The target is NirD, the small subunit of nitrite reductase.

Target sequence: MWQKVATISEIEEGQAKPVDAGGKPVALFKVEGQFYALDNTCPHRGGPLGEGYLKGTEVTCPWHAWTFDVKTGACQGIPGVKQATFPVKIEGDDVLVDV

Starting antibody Fv, with heavy (HC) and light (LC) chains each numbered sequentially: VH: QVQLQQSGADLVRPGASVKLSCTASGFEVTEDVLHWVKQRPEQGLEWIGRIYASLKRVKYAPKFQDKATLTADTSSNTAYLQLSSLTSEDTAVYYCGRTPDPLSWGQGTTLTVSS VL: DIVMTQSQKLMSTSVGDRVSITCKASQIVFNYVAWYQQKPGQSPKPLIYLTTKRFTGVPDRFTGSGSGTDFTLTINNVQSDDLADYFCLQIFKYPLTFGAGTKLELK

Modelled complex:
């Protein structure tokens, strides 16, 4: 189900931001003009990935520094660990996430 | 086995600067994120900021933006909190830690700022 | 900033009792709440993360509950060793913010 989570102006290039997608916490990222979304809750101990450090396509969790590819959800250096991803689309000025 | 050892108590004069240390054992600071917290009896616990030691990236609470500087030295496995332009409001116990892990908070450093 | 309010500053109890310590967030923090215990002269010790999950070594008489803005730490069968200050912390958004604490003491 598509949920409006932000307007385009609310997120800048290279920014990670936690957003509310219809009651679900989602981490929203803007990388090279494109938007990506992960489940906000780090699978390790629940750190908020939207408050993580984004460098290129990699976000580092603010608790124990686990790092994830924002496009695929893959955890760097830990095979088999993958964070949930969600589709993102733009309608007018609205950023929508399918949760 | 995981420990954070903080520097000893310090007594400083107003207007000075101080650098508090937090040395990790049982893990590498480069593989983690360290947080700093200030505690005063009447004002409770306040989050100062955090540092990704490997990336040298910091984030501060707004009220500490012009007061605190977080750094790390990976060769000594140590994180630092520098406080500038000290006033009596900076008198507190300062903790470093891996929030919210129970084995990762240091023992605290008492800082006293007194004329 | 998200304000975490612990309306109970001091609670008196007896060994064996059940105590509930409350914490209210000024805005939705989902389940991003942790609870800490602090005894005199010691650093804070985390008890609970993600509202309900206990850290290793925390007795199961400590339970966390709540969601959204309203959170509770419940201590069942209170022991004398549980006499301490208890703080909530929201970890949803920077700056991270703590409640002012609730002191638990014996009657």
């Amino acid at each position: 189900m598509w949920q409006k989570v932000a307007t385009i102006s609310e997120i800048e290039e290279g920014q990670a931001k936690p957003v509310d997608a219809g009651g679900k916490p989602v981490a929203l990222f803007k990388v090279e003009g494109q938007f990506y979304a992960l489940d906000n809750t780090c699978p390790h101990r629940g750190g908020p990935l939207g408050e993580g450090y984004l460098k290129g396509t990699e976000v580092t969790c603010p608790w124990h520094a686990w790092t994830f590819d924002v496009k695929t959800g893959a955890c760097q250096g830990i095979p088999g660990v993958k964070q949930a991803t969600f589709p993102v689309k733009i309608e007018g000025d609205d950023v929508l996430v399918d949760v | 086995q995981v420990q954070l050892q903080q520097s000893g108590a310090d007594l400083v004069r107003p207007g000075a600067s101080v650098k508090l240390s937090c040395t990790a054992s049982g893990f590498e600071v480069t593989e983690d994120v360290l947080h700093w917290v200030k505690q005063r009896p009447e004002q409770g616990l306040e989050w100062i900021g955090r540092i990704y030691a490997s990336l040298k990236r910091v984030k501060y609470a707004p009220k500490f933006q012009d007061k605190a500087t977080l750094t790390a030295d990976t060769s000594s496995n140590t994180a630092y909190l520098q406080l500038s332009s000290l006033t009596s409001e900076d008198t507190a116990v300062y903790y470093c830690g891996r929030t919210p892990d129970p084995l990762s908070w240091g023992q605290g450093t008492t800082l006293t700022v007194s004329s | 900033d998200i304000v975490m309010t612990q309306s109970q500053k001091l609670m008196s109890t007896s060994v064996g009792d059940r105590v509930s310590i409350t914490c209210k967030a000024s805005q939705i923090v989902f389940n991003y709440v942790a609870w800490y215990q602090q005894k005199p002269g010691q650093s804070p010790k985390p008890l609970i993360y993600l509202t309900t999950k206990r850290f290793t070594g925390v007795p199961d008489r400590f339970t966390g509950s709540g969601s959204g803005t309203d959170f509770t730490l419940t201590i069942n069968n209170v022991q004398s060793d549980d006499l301490a200050d208890y703080f909530c912390l929201q970890i949803f958004k920077y700056p991270l913010t703590f409640g002012a604490g609730t002191k638990l003491e014996l009657k």

All structures and outcomes here are computational predictions, and no binding was measured.

## Mutant 1

HC p.Leu55Tyr/HC p.Arg57Tyr/LC p.Tyr32Ser ranks far worse than its parent, the starting design. In the parent, HC Leu55 and HC Arg57 rest against target Tyr53, while LC Tyr32 packs on target Pro25 and Pro48 and hydrogen-bonds to Asn40 and Thr41. (Residues without a chain label are the target's.) Serine is probably too short to span that patch, but the mutant cannot be placed reliably, so its contacts are unknown.

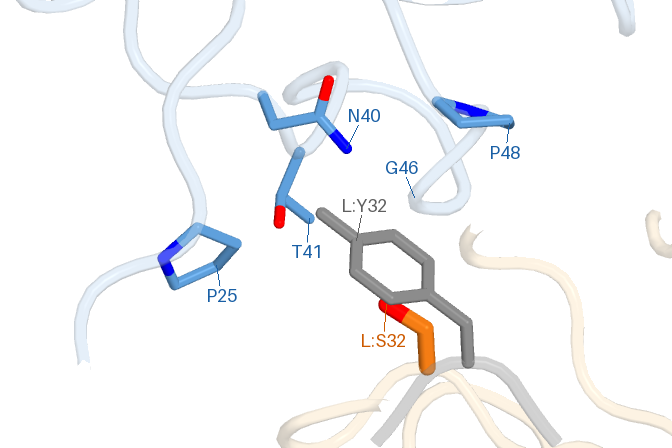
LC p.Tyr32Ser near Pro25, Asn40, Thr41 and Pro48, with the old side chain gray, the new one orange and target residues blue. In every panel, a dashed line is a polar contact in that particular model; only those that persist from model to model count as bonds in the text.

## Mutant 2

HC p.Tyr52Arg/LC p.Phe55Asn brings a large predicted loss. HC Tyr52 lies against Tyr53 and hydrogen-bonds to the backbone of Thr60 and Cys61, whereas LC Phe55 has no lasting target contact. No dependable pose emerges, though exchanging a well-seated ring for a flexible, charged chain is the likelier cause.

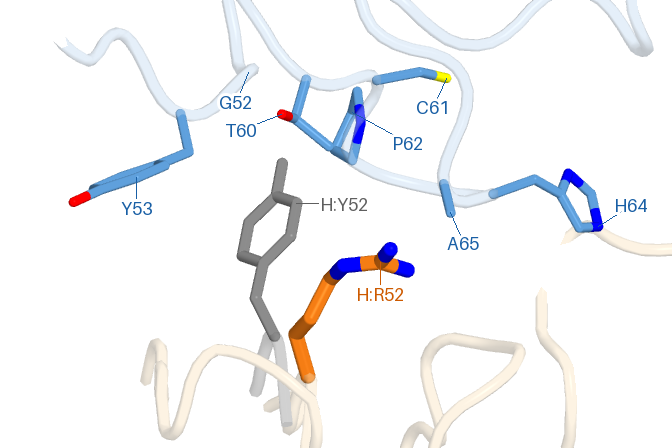
HC p.Tyr52Arg beside Tyr53, Thr60 and Cys61.

## Mutant 3

With HC p.Arg98Glu/LC p.Phe30Lys/LC p.Tyr32Asp, computed binding drops sharply. HC Arg98 only grazes His64 in the parent, but LC Phe30 covers Asp20, Gly23 and Pro25, next to LC Tyr32. Charges would plausibly suit this proline-lined surface less well than rings, although the mutant's position is uncertain.

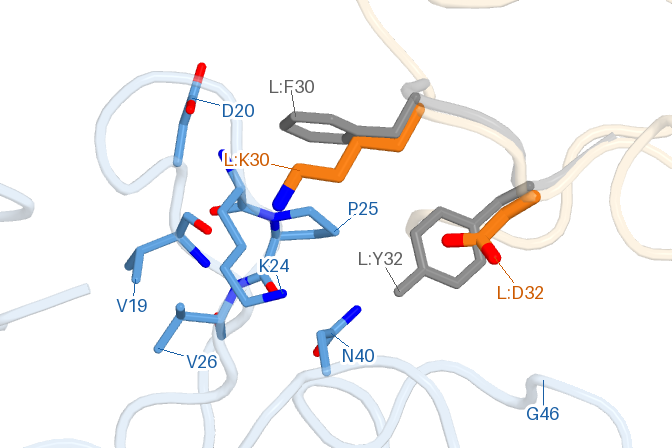
LC p.Tyr32Asp and LC p.Phe30Lys laid onto the parent's pose, near Asp20, Pro25 and Asn40.

## Mutant 4

HC p.Val33Phe/LC p.Lys93Tyr ranks worse. HC Val33 nestles against Pro62, Trp63 and Ala65, while LC Lys93 hardly reaches Pro18 and Glu51. A phenyl ring may crowd the valine's site, but there is no trustworthy pose to confirm it.

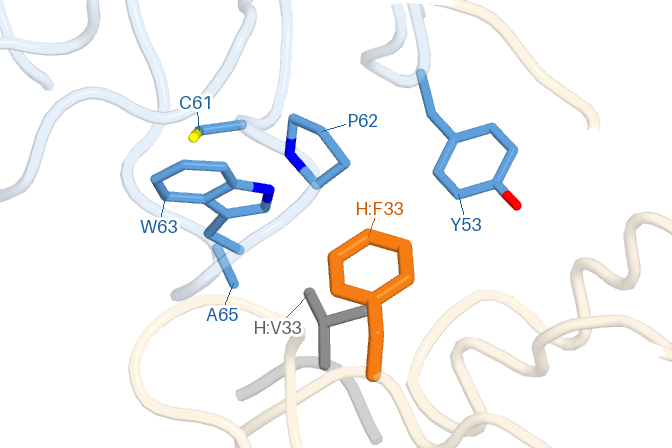
HC p.Val33Phe among Pro62, Trp63 and Ala65.

## Mutant 5

LC p.Tyr32Ser/LC p.Ile91Leu is predicted to destabilize the complex. It removes the LC Tyr32 ring and reshapes the side chain at LC 91, which packs on Trp63. The pose is again unresolved. Every mutant so far with a small residue at LC 32 has lost ground, though always alongside other replacements.

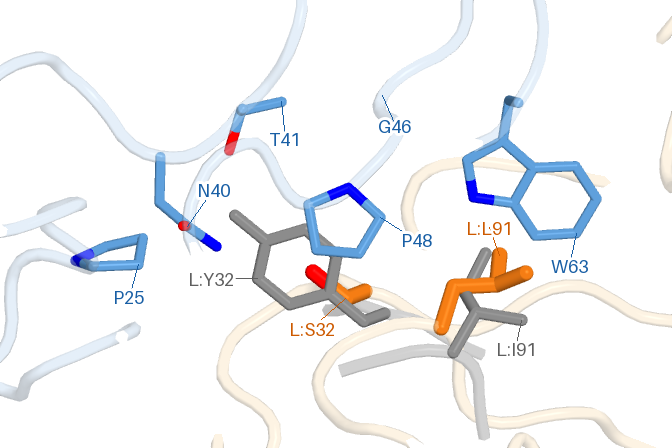
LC p.Tyr32Ser and LC p.Ile91Leu near Pro25, Thr41, Pro48 and Trp63.

## Mutant 6

For LC p.Phe30Leu/LC p.Leu50Asn/LC p.Phe55Tyr, the predicted loss is large. Leucine offers less flat surface than LC Phe30, and asparagine puts a polar group where LC Leu50 meets Thr41 and Gly46. LC Phe55 has no persistent contact to lose. Poorer packing is a reasonable guess, but the model settles on no clear arrangement.

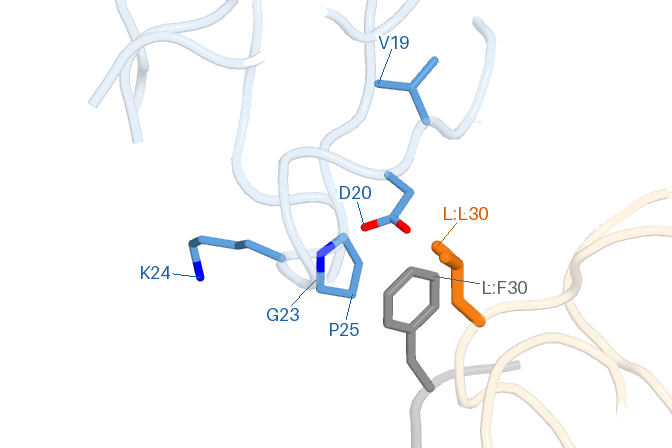
LC p.Phe30Leu beside Asp20, Gly23 and Pro25.

## Mutant 7

HC p.Arg57Met/LC p.Phe30Arg ranks far below the parent. Methionine cannot reproduce the hydrogen bond from HC Arg57 to Tyr53. Arginine at LC 30 might be expected to pair with Asp20, yet no convincing complex forms, perhaps because the ring's packing matters more.

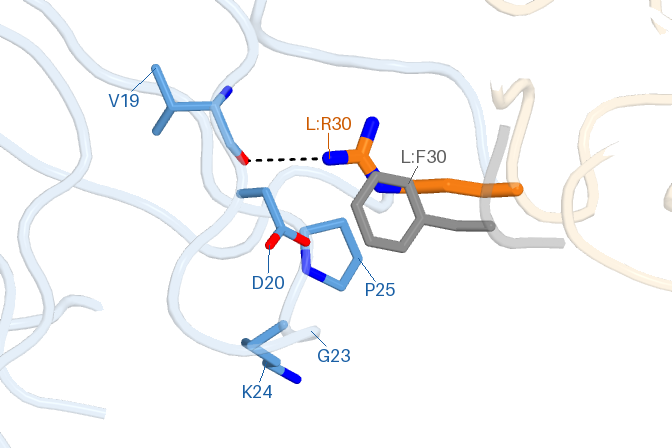
LC p.Phe30Arg near Asp20, Lys24 and Pro25.

## Mutant 8

LC p.Tyr32Trp/LC p.Lys93Thr ranks better and becomes the parent. LC Trp32 gives up the tyrosine's hydrogen bonds but packs across Pro25, Asn40, Thr41, Pro48 and Trp63, and bonds to the Gly46 backbone. LC Thr93 hydrogen-bonds to Glu51, which the lysine only brushed. Either may outweigh the HC contacts lost at Trp63 and His64, and the broad indole suggests that coverage matters at LC 32.

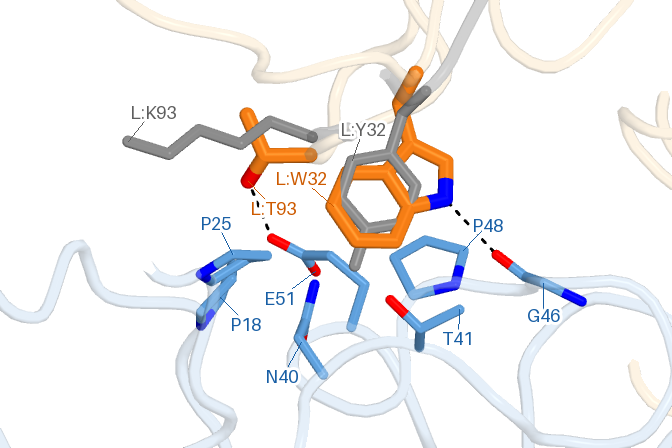
LC p.Tyr32Trp and LC p.Lys93Thr with Pro25, Gly46, Pro48 and Glu51.

## Mutant 9

Computed binding goes up with LC p.Asn31Lys/LC p.Ile91Thr, and both replacements are kept. LC Lys31 reaches Thr41 to pack and hydrogen-bond, where the shorter asparagine had no stable partner. LC Thr91 largely withdraws from Trp63, while HC Val33 regains its contact there. The lysine's reach may explain the gain, but it is not tested alone.

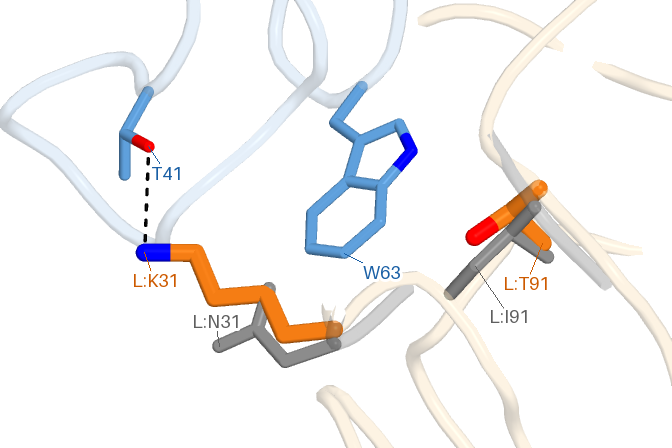
LC p.Ile91Thr and LC p.Asn31Lys with Trp63 and Thr41.

## Mutant 10

LC p.Phe30Met/LC p.Phe92Tyr/LC p.Tyr94Glu gives a predicted loss. LC Met30 keeps most of the phenylalanine's contacts but misses Lys24, and LC Tyr92 still sits on Pro18. LC Glu94 retains its backbone hydrogen bond to Glu51 while bringing like charges together. HC Tyr52 also loosens its hold on Thr60 and Cys61, so the cost may be spread out.

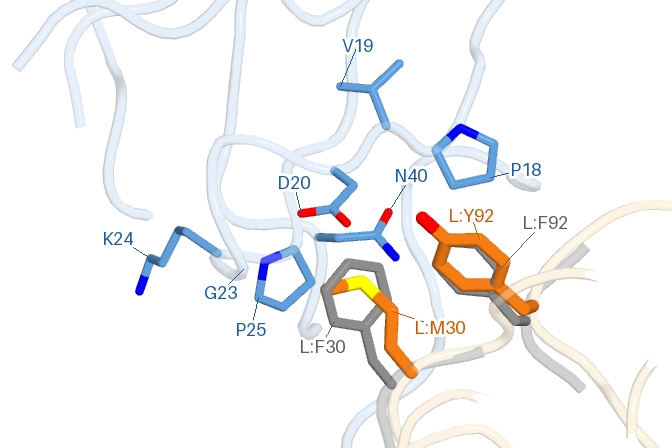
LC p.Phe30Met and LC p.Phe92Tyr near Pro18, Asp20, Lys24 and Pro25.

## Mutant 11

HC p.Asp32Tyr/HC p.Val33Thr ranks far better, making it the new parent. HC Tyr32 packs on His64, which the aspartate scarcely met. HC Thr33 is about valine's size, but its hydroxyl allows hydrogen bonds to Tyr53 and the Pro62 backbone, suggesting a compact, polar site. Elsewhere, HC Arg50 settles on Tyr53, HC Arg57 bonds to the Leu54 backbone and LC Ile28 meets Asp20, while HC Tyr52 loses backbone hydrogen bonds.

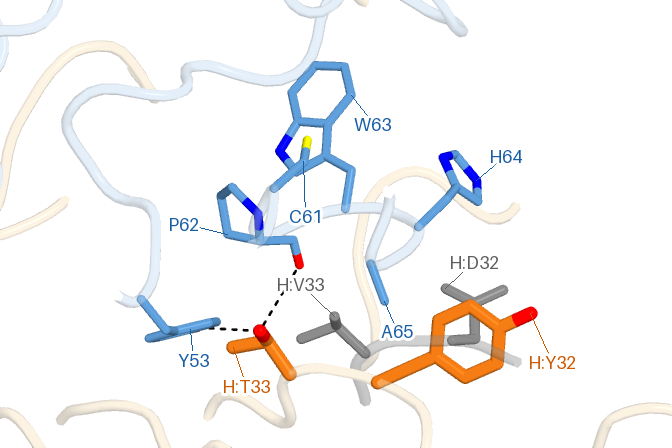
HC p.Val33Thr and HC p.Asp32Tyr with Tyr53, Pro62 and His64.

## Mutant 12

HC p.Thr33Phe/HC p.Arg57Ile/LC p.Thr93Arg lowers computed binding. HC Phe33 packs on Tyr53, Pro62 and Ala65 without the threonine's hydrogen bonds, and HC Tyr52 slips off Tyr53 and Thr60. HC Ile57 stays on Tyr53 but loses the Leu54 bond. LC Arg93 gains a bond to the Pro18 backbone, evidently not enough to compensate. As in mutant 4, bulk at HC 33 is a suspect.

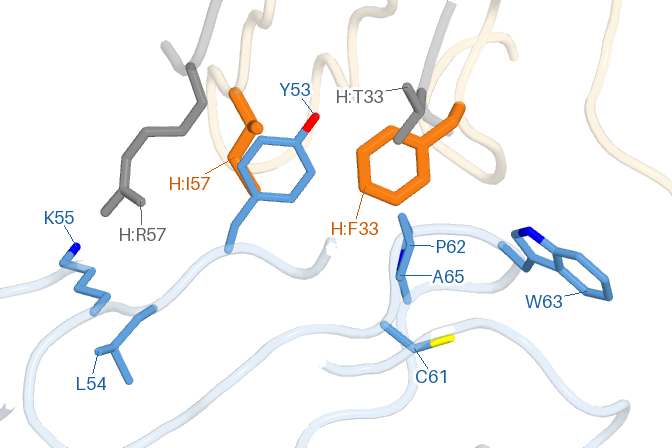
HC p.Thr33Phe and HC p.Arg57Ile around Tyr53, Leu54, Pro62 and Ala65.

## Mutant 13

HC p.Arg57Ala/HC p.Thr99Phe/HC p.Leu103Ser is predicted to stabilize the complex and is carried forward. HC Ala57 still touches Tyr53, so the arginine's Leu54 bond appears dispensable. Neither HC Phe99 nor HC Ser103 holds a target contact. However, the unchanged HC Asp101 now forms a salt bridge with Arg45 and packs on Trp63, and HC Tyr52 reaches Ala65. The benefit may be indirect, through a repositioned CDR-H3 loop.

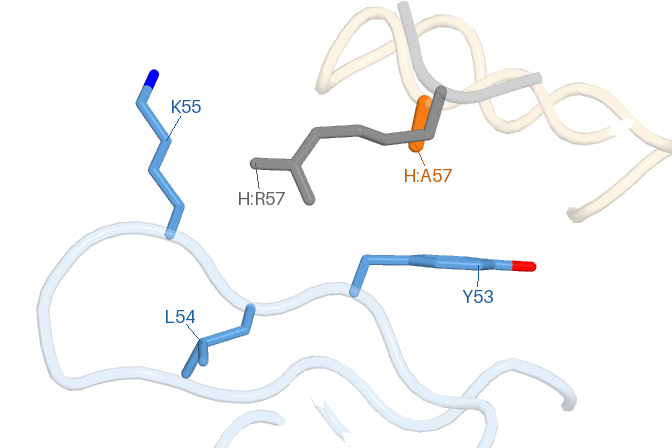
HC p.Arg57Ala beside Tyr53 and Leu54.

## Mutant 14

HC p.Leu55Val/LC p.Tyr94Glu ranks level with the parent, which is retained. HC Val55 loses only the leucine's glancing contacts with Tyr53, Lys55 and Thr60. LC Glu94 again lies close to the like charge of Glu51 but keeps its backbone hydrogen bond, which needs no particular side chain. This suggests that the glutamate alone does not account for mutant 10.

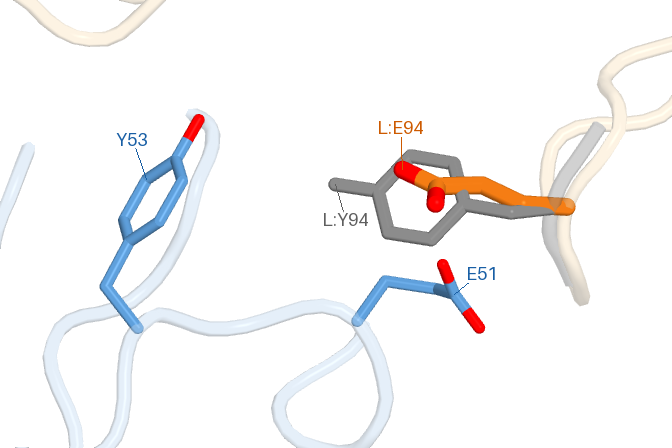
LC p.Tyr94Glu near Glu51 and Tyr53.

## Mutant 15

With HC p.Tyr32Val/HC p.Asp101Phe/LC p.Leu96Tyr, computed binding goes down. HC Phe101 packs on Arg45, Trp63 and His64 but cannot form the aspartate's salt bridge, the most plausible cause. HC Val32 loses what has become a faint contact with Trp63 and His64, and LC Tyr96, like the leucine, merely skims Glu51.

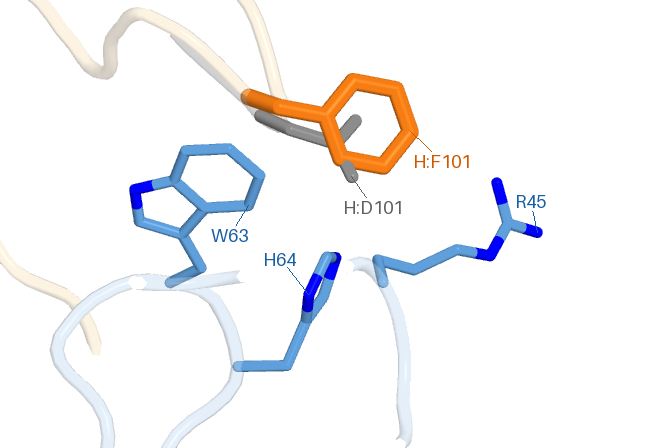
HC p.Asp101Phe against Arg45, Trp63 and His64.

## Mutant 16

HC p.Tyr32Ser/HC p.Arg50Asp ranks worse. HC Ser32 remains peripheral, just brushing Pro62 and Trp63. HC Asp50 swaps the arginine's packing on Tyr53 for a hydrogen bond, and HC Lys59 gains bonds to the backbone of Glu51 and Gly52. These contacts do not readily explain the loss.

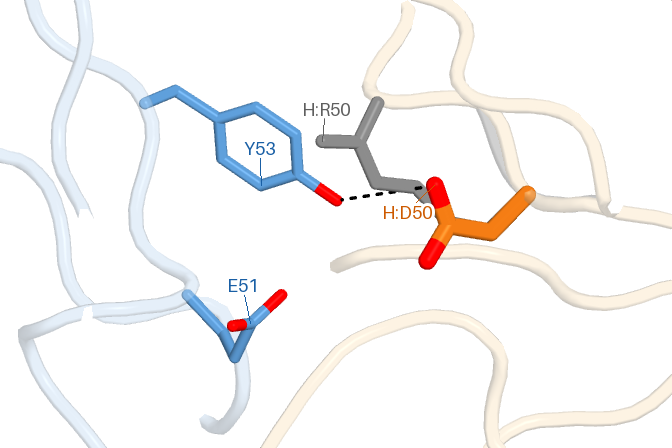
HC p.Arg50Asp near Glu51 and Tyr53.

## The resulting design

The best design is mutant 13, which accumulates the replacements of mutants 8, 9, 11 and 13. It ranks far better than the start, and its interface is predicted with confidence.

Final sequence: VH: QVQLQQSGADLVRPGASVKLSCTASGFEVTEYTLHWVKQRPEQGLEWIGRIYASLKAVKYAPKFQDKATLTADTSSNTAYLQLSSLTSEDTAVYYCGRFPDPSSWGQGTTLTVSS VL: DIVMTQSQKLMSTSVGDRVSITCKASQIVFKWVAWYQQKPGQSPKPLIYLTTKRFTGVPDRFTGSGSGTDFTLTINNVQSDDLADYFCLQTFTYPLTFGAGTKLELK

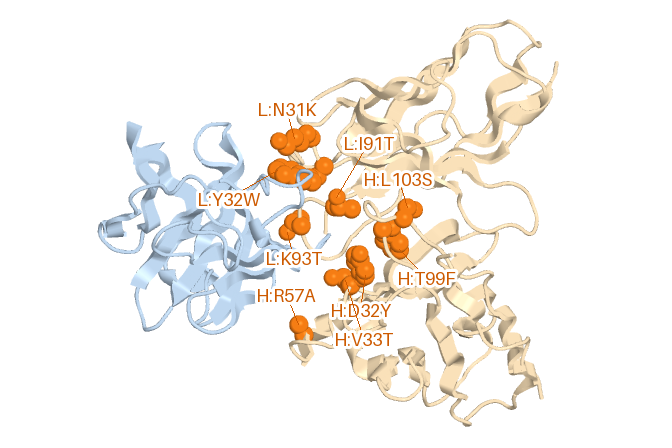
The final complex, with NirD pale blue, the antibody pale orange and side chains that differ from the start as orange spheres.

## What the predictions favor

Because the replacements come in groups, each preference is an inference. On the light chain, the predictions favor broad rings: LC Phe30 over Asp20 and Gly23 to Pro25, and LC Trp32 across Pro25, Asn40, Thr41, Pro48 and Trp63. A long hydrogen-bond donor, LC Lys31, suits Thr41. LC Phe92 covers Pro18, and the backbone of LC 93 and LC 94 holds Glu51.

On the heavy chain, they favor the small hydroxyl-bearing HC Thr33 between Tyr53 and Pro62, with HC Arg50 and HC Tyr52 packed on Tyr53; alanine suffices at HC 57. Tyrosine is preferred at HC 32, though its contact is slight. The acidic HC Asp101 pairs with Arg45, while its neighbors HC Pro100 and HC Pro102 rest on Trp63 and His64.

The predictions argue against small or charged residues at LC 32, nonaromatic ones at LC 30, phenylalanine at HC 33, arginine at HC 52, aspartate at HC 50, and trading the salt bridge at HC 101 for packing alone.